Tuning a nanobody against a Nonomuraea UspA domain-containing protein

A surface that mixes carboxylates with exposed hydrocarbon poses an awkward problem: a binder must cover the greasy parts while compensating any charged group that it strips of water. This site on a UspA domain-containing protein from Nonomuraea was such a surface, with acidic helix and loop residues, a tryptophan, several aliphatic side chains and a couple of arginines. All structures and verdicts on binding here came from computation, and none from experiment.

Target sequence: MPLLVVGYDRHPAAQSALRTAAELADRLRARLLVLHVVDLEDYPIDPDAADWEAWAERAVSAERASAEALLAAHRLPWSFQVDHGEPGRRLLELAARHDALMIVIGVVRHEWGAHLLTGSVAKQLTRHTDRPVLLVPEQHPL

Starting nanobody: QVQLVESGGGLVQAEGSLRLSCLVSGDVFNYIFMGWYRQAPGKQREFVARITSTGRTNYADSVRGRFTISKDNSKKTLYLQMGSLQPEDTAVYYCRLLYDEAYWGQGTQVTVSS

Predicted structure:
């Protein structure tokens, strides 16, 4: 069964990417692996364990819930994974581990309209990927 | 499916030592953190220690200097080395993992006799 790896967060561009990946996976009879990459250095600097852990759990839960809501209308197999570090590197590693058909990511419109390959994640993927990369522009709300 | 199984609890005398283990099963590659919590009879569950996937550790003030959290990624196991144990450390100890959601183990009993 083909696999699509989707880089995801709640940013509108990434939501557009997940919707597009889901529609494509339905047509391909593929499964999705939704990857959320966190930056542990962006978590609150307060060393108190309860505040840090509660914030981290809420953040991960919000990302998972958002992905689940977007995929609720689909009957395709999917899973959600979390990683930390550099998003492009983690996507490449995950896609290679699972021999994914392609990697899907969202891009903001100014990056799309001006230079498709100027985003740091998109640039890293296109320079180092051995598989197709689908760049999905944010759908601008009316 | 992710599961956490604690082991290593038991009865120990005051000032003694004990090592808890938590085995992680399932597809967990890069978690956000793992940790230990405890719940004494009639008390709320409380934080004991945390380790992030990058190795950063934090401890509750009540155990700092006596307990050491560590992990072995090759064995998918989290450890809590407990030293200088006191009767107030008596509790059920729970393993916790934050990955794609929060997971809890079933707990292991630690009893420190005076």
């Amino acid at each position: 069964m083909p696999l699509l790896v989707v880089g995801y967060d709640r940013h509108p561009a990434a939501q557009s990417a997940l919707r597009t990946a889901a529609e494509l996976a339905d047509r391909l009879r593929a499964r999705l692996l939704v990857l959320h990459v966190v930056d542990l250095e962006d978590y609150p600097i307060d060393p108190d364990a309860a505040d840090w852990e509660a914030w981290a759990e809420r953040a991960v839960s919000a990302e998972r819930a958002s992905a689940e809501a977007l995929l609720a209308a689909h009957r395709l197999p999917w899973s959600f994974q979390v990683d930390h570090g550099e998003p492009g590197r983690r996507l490449l590693e995950l896609a290679a581990r699972h021999d994914a058909l392609m990697i899907v990511i969202g891009v903001v419109r100014h990056e799309w309209g001006a230079h498709l390959l100027t985003g740091s994640v998109a640039k890293q993927l296109t320079r180092h990927t051995d598989r197709p990369v689908l760049l999905v522009p944010e759908q601008h709300p009316l | 499916q992710v599961q956490l199984v604690e082991s290593g609890g038991g009865l120990v005398q005051a000032e003694g030592s004990l090592r808890l283990s938590c085995l992680v099963s399932g597809d967990v590659f890069n978690y956000i953190f793992m940790g230990w919590y405890r719940q004494a009879p009639g008390k709320q569950r409380e934080f004991v220690a945390r380790i992030t996937s990058t190795g950063r550790t934090n401890y509750a003030d009540s155990v700092r200097g006596r307990f050491t959290i560590s992990k072995d990624n090759s064995k998918k196991t989290l450890y809590l080395q407990m030293g200088s144990l006191q009767p107030e450390d008596t509790a059920v100890y729970y393993c916790r993992l934050l990955y794609d959601e929060a997971y809890w183990g079933q707990g292991t009993q630690v009893t420190v006799s005076s």

Residues are numbered sequentially along each chain, not by an antibody scheme. In the starting model, the nanobody's CDR1 reached from the target's strand residues V82, D83 and H84 to its helical W52 and E53. CDR2 met target A49, W52, E53 and H84, while CDR3 lay against target E53, A56, E57, R64 and F80 through V82. Each variant was built on the best design so far, called the baseline, and compared with it.

1. L98M changed a CDR3 leucine that rested against A56 and E57 on a target helix. The calculation disfavored it. No reliable pose emerged, so the reason is an inference: a compact, branched side chain may suit this spot better than a longer, flexible one.

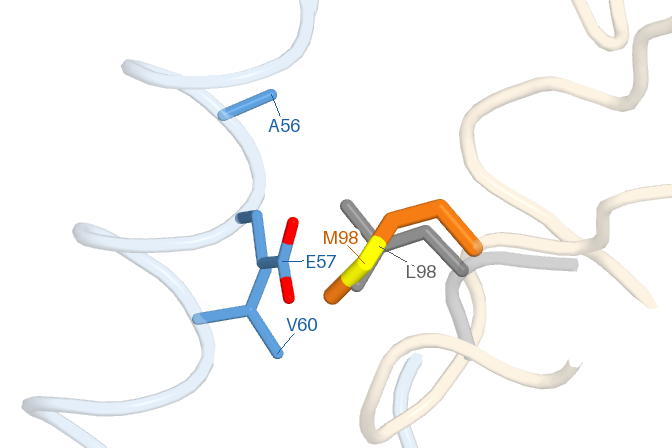
L98M beside target A56, E57 and V60, with the old side chain in gray, the new one in orange and target residues in blue. Only one of the repeated predictions is pictured each time, with dashes for its possible hydrogen bonds; some don't hold up in repeat predictions, and the text doesn't count them.

2. T52Y put an aromatic ring in CDR2, where threonine had only grazed target W52. This was predicted to be damaging. The variant could not be placed with confidence, but tyrosine may simply have needed more room than was available beside the tryptophan.

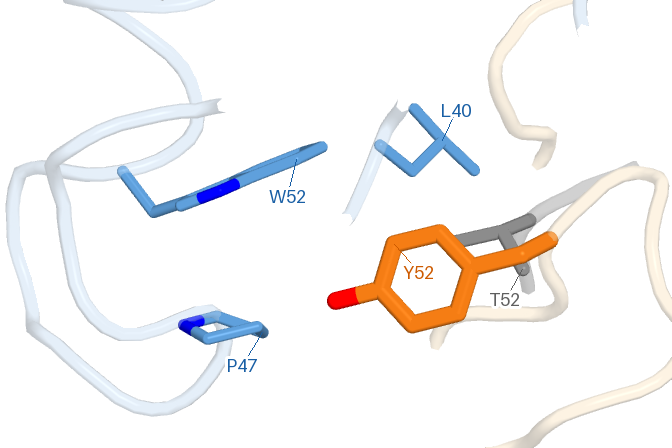
T52Y with target L40, P47 and W52.

3. D100K reversed the charge of a CDR3 aspartate that formed a salt bridge with target R64 and touched target F80. The swap was expected to hurt. Its contacts remained uncertain, although a lysine facing an arginine would plausibly turn attraction into repulsion.

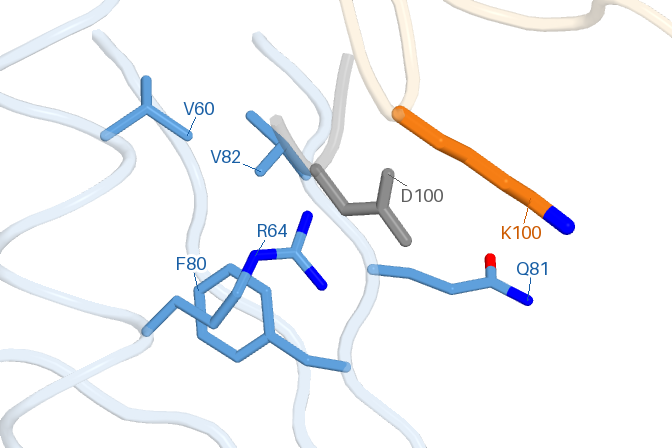
D100K among target V60, R64, F80, Q81 and V82.

4. L98R replaced the leucine lying on target A56 and E57 with a long cation. It was disfavored by the calculation and gave no dependable pose. Nearby glutamates do not guarantee a useful salt bridge, and as with methionine, losing leucine's shape may have been the cost.

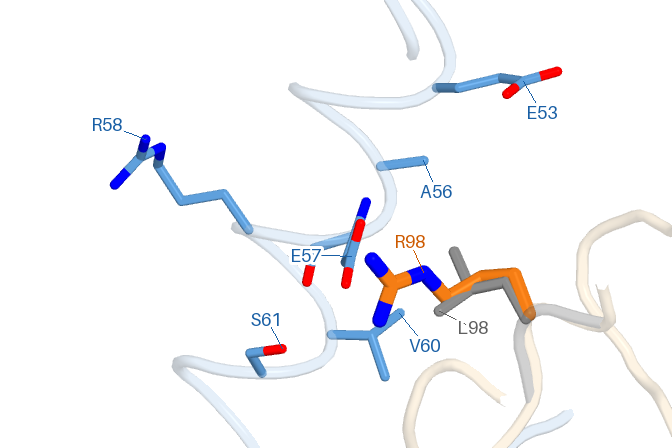
L98R laid onto the earlier design's pose, near target E53, A56, E57 and V60.

5. D100Q exchanged the aspartate paired with target R64 for a neutral amide. The mutation was predicted to be damaging. There was no trustworthy geometry to inspect, but since glutamine brings no positive charge, the result suggested that the salt bridge itself was worth keeping.

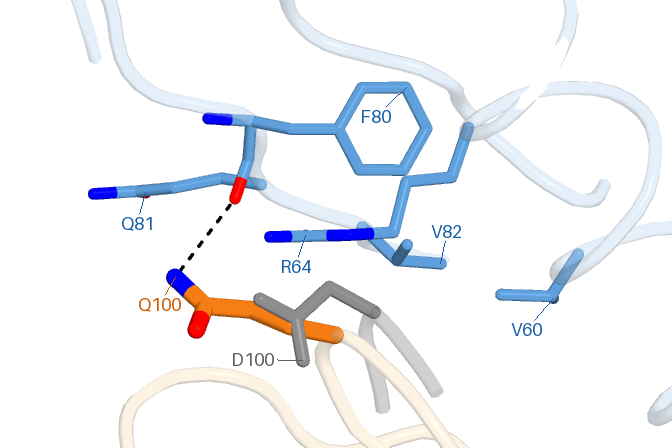
D100Q near target R64, F80 and V82.

6. R56H altered a CDR2 arginine that had no consistent contact with the target. The calculation favored it, and it entered the baseline. Histidine settled against target P47 and hydrogen-bonded to target D48, while binder I32 lost its contact with target Y43. The shorter, stiffer side chain probably gave the nanobody a foothold on this target loop that the mobile arginine had not.

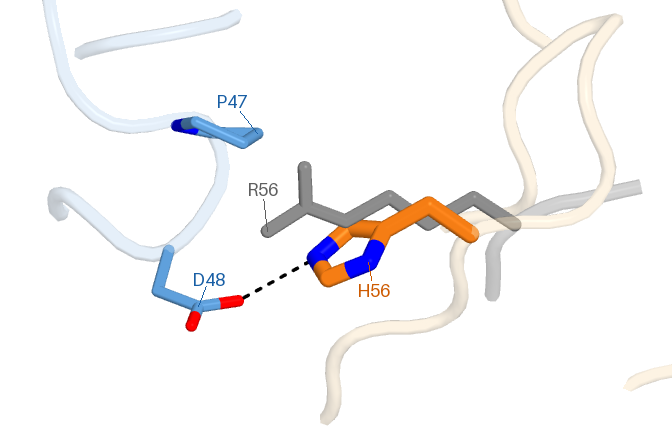
R56H next to target P47 and D48.

7. F33S removed the CDR1 ring that lay against target W52 and E53. This was expected to hurt badly. No convincing complex was obtained, and the likely explanation is that serine was far too small and polar to replace the phenyl surface against tryptophan.

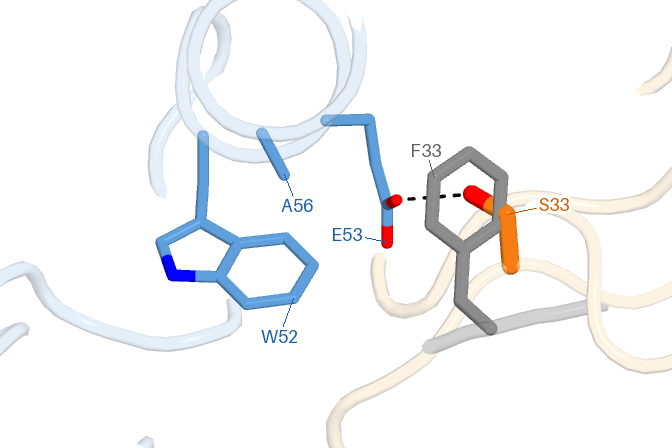
F33S with target W52, E53 and A56.

8. N30L made a CDR1 position nonpolar, where asparagine had hydrogen-bonded to target D83 and touched both D83 and H84. The variant was disfavored by the calculation. Its pose was unresolved, but a leucine side chain cannot donate a hydrogen bond and might have covered the carboxylate without compensating it.

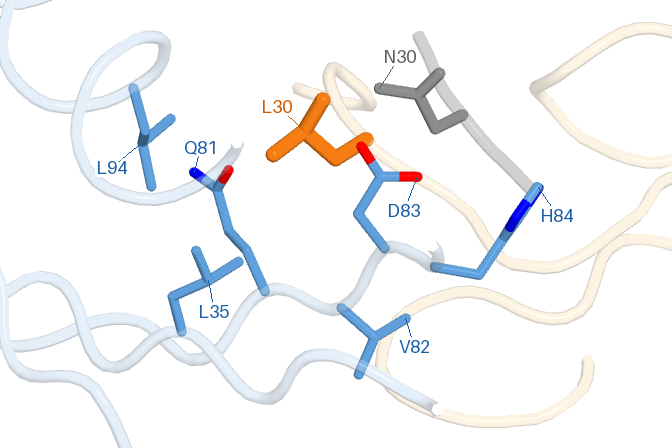
N30L near target Q81, V82, D83 and H84.

9. N58Y enlarged a CDR2 asparagine that, in the current baseline, touched target D48 and hydrogen-bonded to its backbone. Tyrosine was predicted to be damaging. New contacts could not be assigned, though its hydroxyl would presumably sit too far out to reproduce the amide's bond.

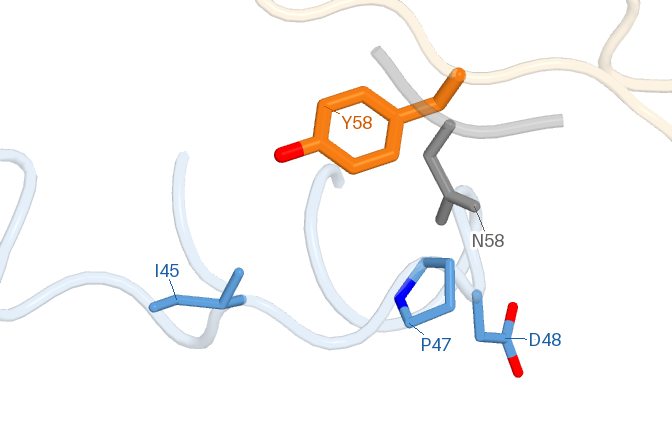
N58Y beside target I45, P47 and D48.

10. R96H shortened the CDR3 arginine that formed a salt bridge with target E57. The calculation strongly disfavored this variant and found no secure placement for it. Histidine has less reach and is mostly uncharged at neutral pH, so it probably could not serve the acidic helix as arginine had.

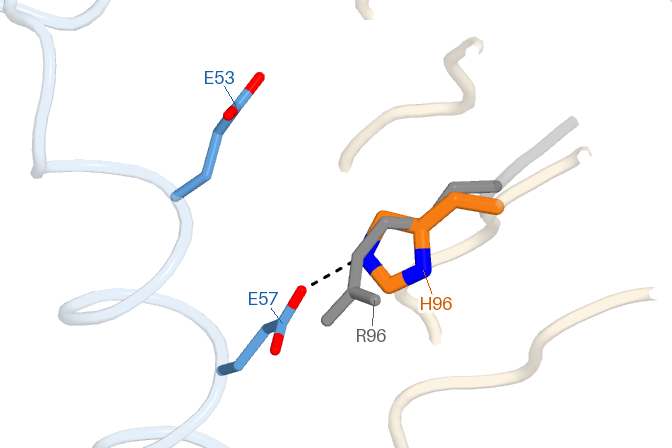
R96H with target E53 and E57.

11. N30Y placed a large ring where asparagine had bonded to target D83 and contacted target H84. It was expected to hurt. The model again left the pose in doubt. Because tyrosine can donate a hydrogen bond, the result hinted that size and geometry mattered here along with polarity.

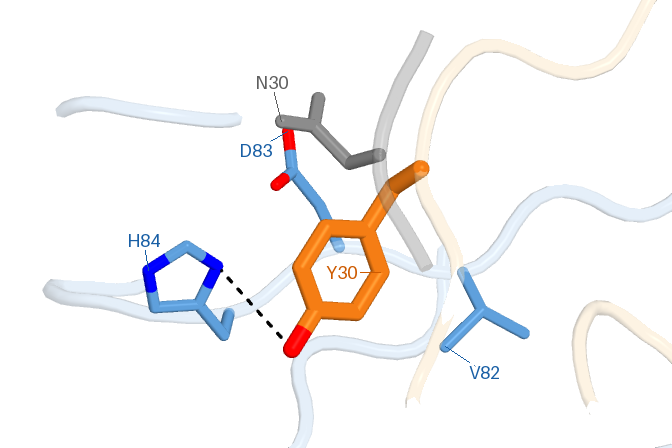
N30Y alongside target V82, D83 and H84.

12. S53G deleted a CDR2 side chain that touched target H84 and hydrogen-bonded to it. The mutation was predicted to be highly advantageous and joined R56H in the baseline. Glycine only brushed target L40 and H84, so the contacts did not explain the gain. Relief of crowding or extra backbone freedom may have let the loop sit better.

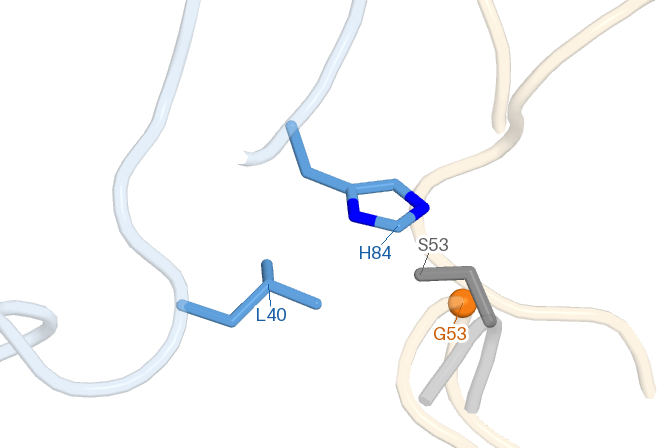
S53G with target L40 and H84.

13. N30S trimmed the asparagine that now contacted only target D83, still with a hydrogen bond. This variant was favored by the calculation and became the baseline. Serine kept the D83 interactions and added a hydrogen bond to target H84. A small hydroxyl-bearing residue apparently fitted close enough to the strand to engage both.

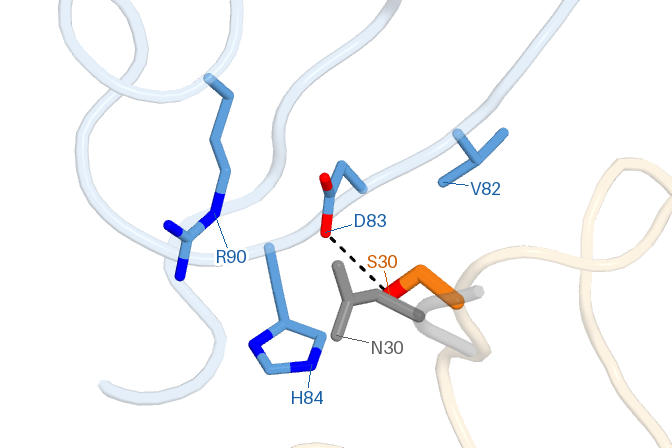
N30S near target V82, D83, H84 and R90.

14. A102P introduced proline into CDR3, where alanine leaned on target E57. The change was expected to hurt. Proline still touched E57, and binder Y99 gained contact with target Q81, so lost contacts offered no explanation. The ring may have restricted the loop's backbone unfavorably.

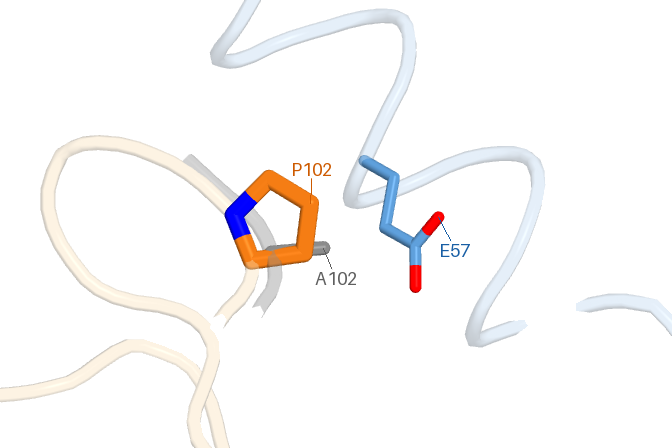
A102P beside target E57.

15. F29S took away a CDR1 phenyl ring that rested on target Q81 and R97. The calculation disfavored it. Serine hardly reached either residue. Binder Y99 picked up contact with target Q81 and binder E101 formed a salt bridge with target R64, but these gains apparently did not repay the lost aromatic packing.

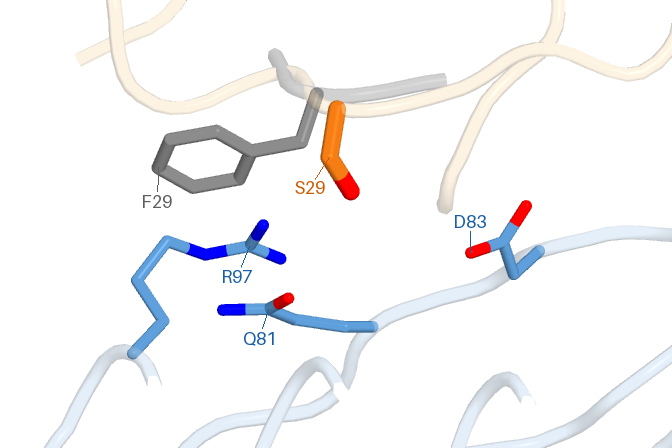
F29S with target Q81, D83 and R97.

16. T52I swapped one beta-branched residue for another at a position that by now sat against target W52. It was predicted to be tolerated, with no clear gain, so the baseline kept threonine. Isoleucine maintained the contact, and binder N58 gained a hydrogen bond to target D48, while binder S30 and the G53 backbone lost theirs to target H84. These shifts may have roughly cancelled.

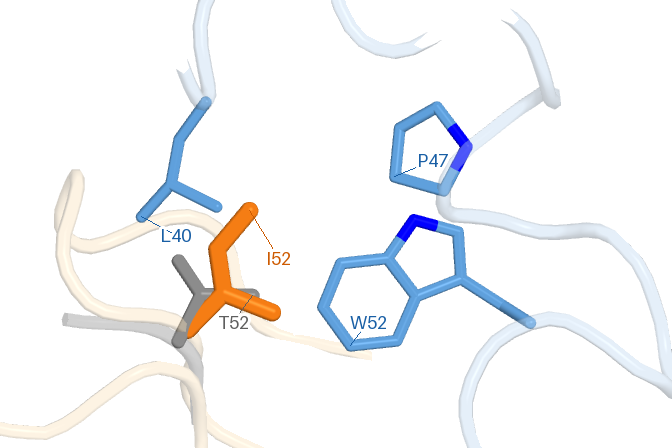
T52I among target L40, P47 and W52.

17. S30H replaced the serine that hydrogen-bonded to target D83 and H84. Histidine was predicted to be damaging. It kept the D83 bond and touched target D83, H84 and R90, and binder Y99 gained a hydrogen bond to target Q81. The bond from position 30 to H84 was gone, however, suggesting that a precise polar fit was worth more than broader contact.

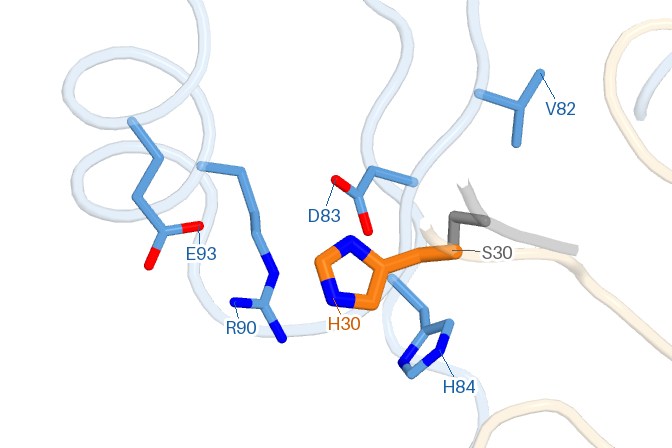
S30H near target D83, H84, R90 and E93.

18. F33H substituted a smaller, polar ring for the phenylalanine against target W52 and E53. It was strongly disfavored by the calculation, and no credible pose resulted. Together with F33S, this suggested that the position needed a substantial hydrophobic face, which aromaticity alone did not supply.

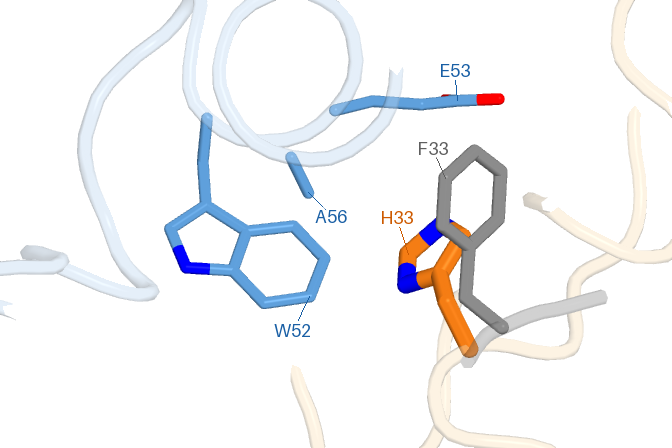
F33H beside target W52, E53 and A56.

The best design overall was N30S+S53G+R56H. The calculation strongly favored it over the starting nanobody, although its predicted interface carried only moderate confidence.

Final sequence: QVQLVESGGGLVQAEGSLRLSCLVSGDVFSYIFMGWYRQAPGKQREFVARITGTGHTNYADSVRGRFTISKDNSKKTLYLQMGSLQPEDTAVYYCRLLYDEAYWGQGTQVTVSS

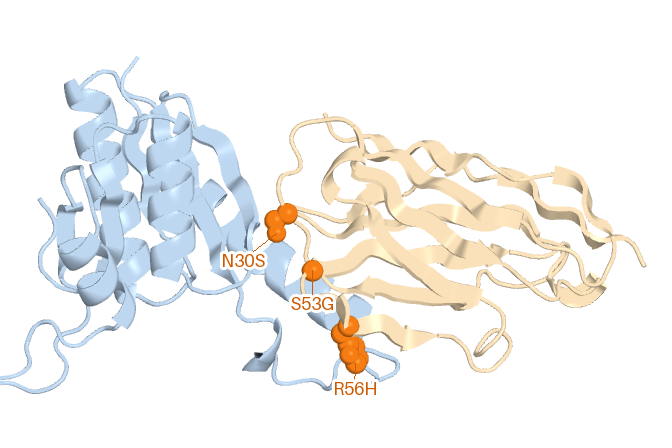
The whole final complex, with the target in pale blue, the binder in pale orange and side chains that differ from the start as orange spheres.

For this target, the predictions favored hydrophobic packing flanked by matched charges. Binder F33 against target W52 and binder R96 against target E53 and E57 were the most sensitive positions tested. The models also preferred leucine at binder 98 against the helix, a phenyl ring at binder 29 against target Q81 and R97, and an acid at binder 100 opposite target R64. Binder I32 covered target V38, L40 and V82, and binder Y37 and R50 engaged target E53, but none of these was varied.

Around those anchors, the predictions favored modest size: serine at binder 30 and glycine at binder 53 by the target's D83 and H84, and histidine at binder 56 and asparagine at binder 58 along its P47 and D48 loop. At binder 52, threonine and isoleucine fared alike. The calculations argued against bulky or nonpolar residues at binder 30, tyrosine at 52 or 58, long flexible chains at 98 and proline at 102, and against giving up the phenyl rings at 29 and 33 or the charges at 96 and 100.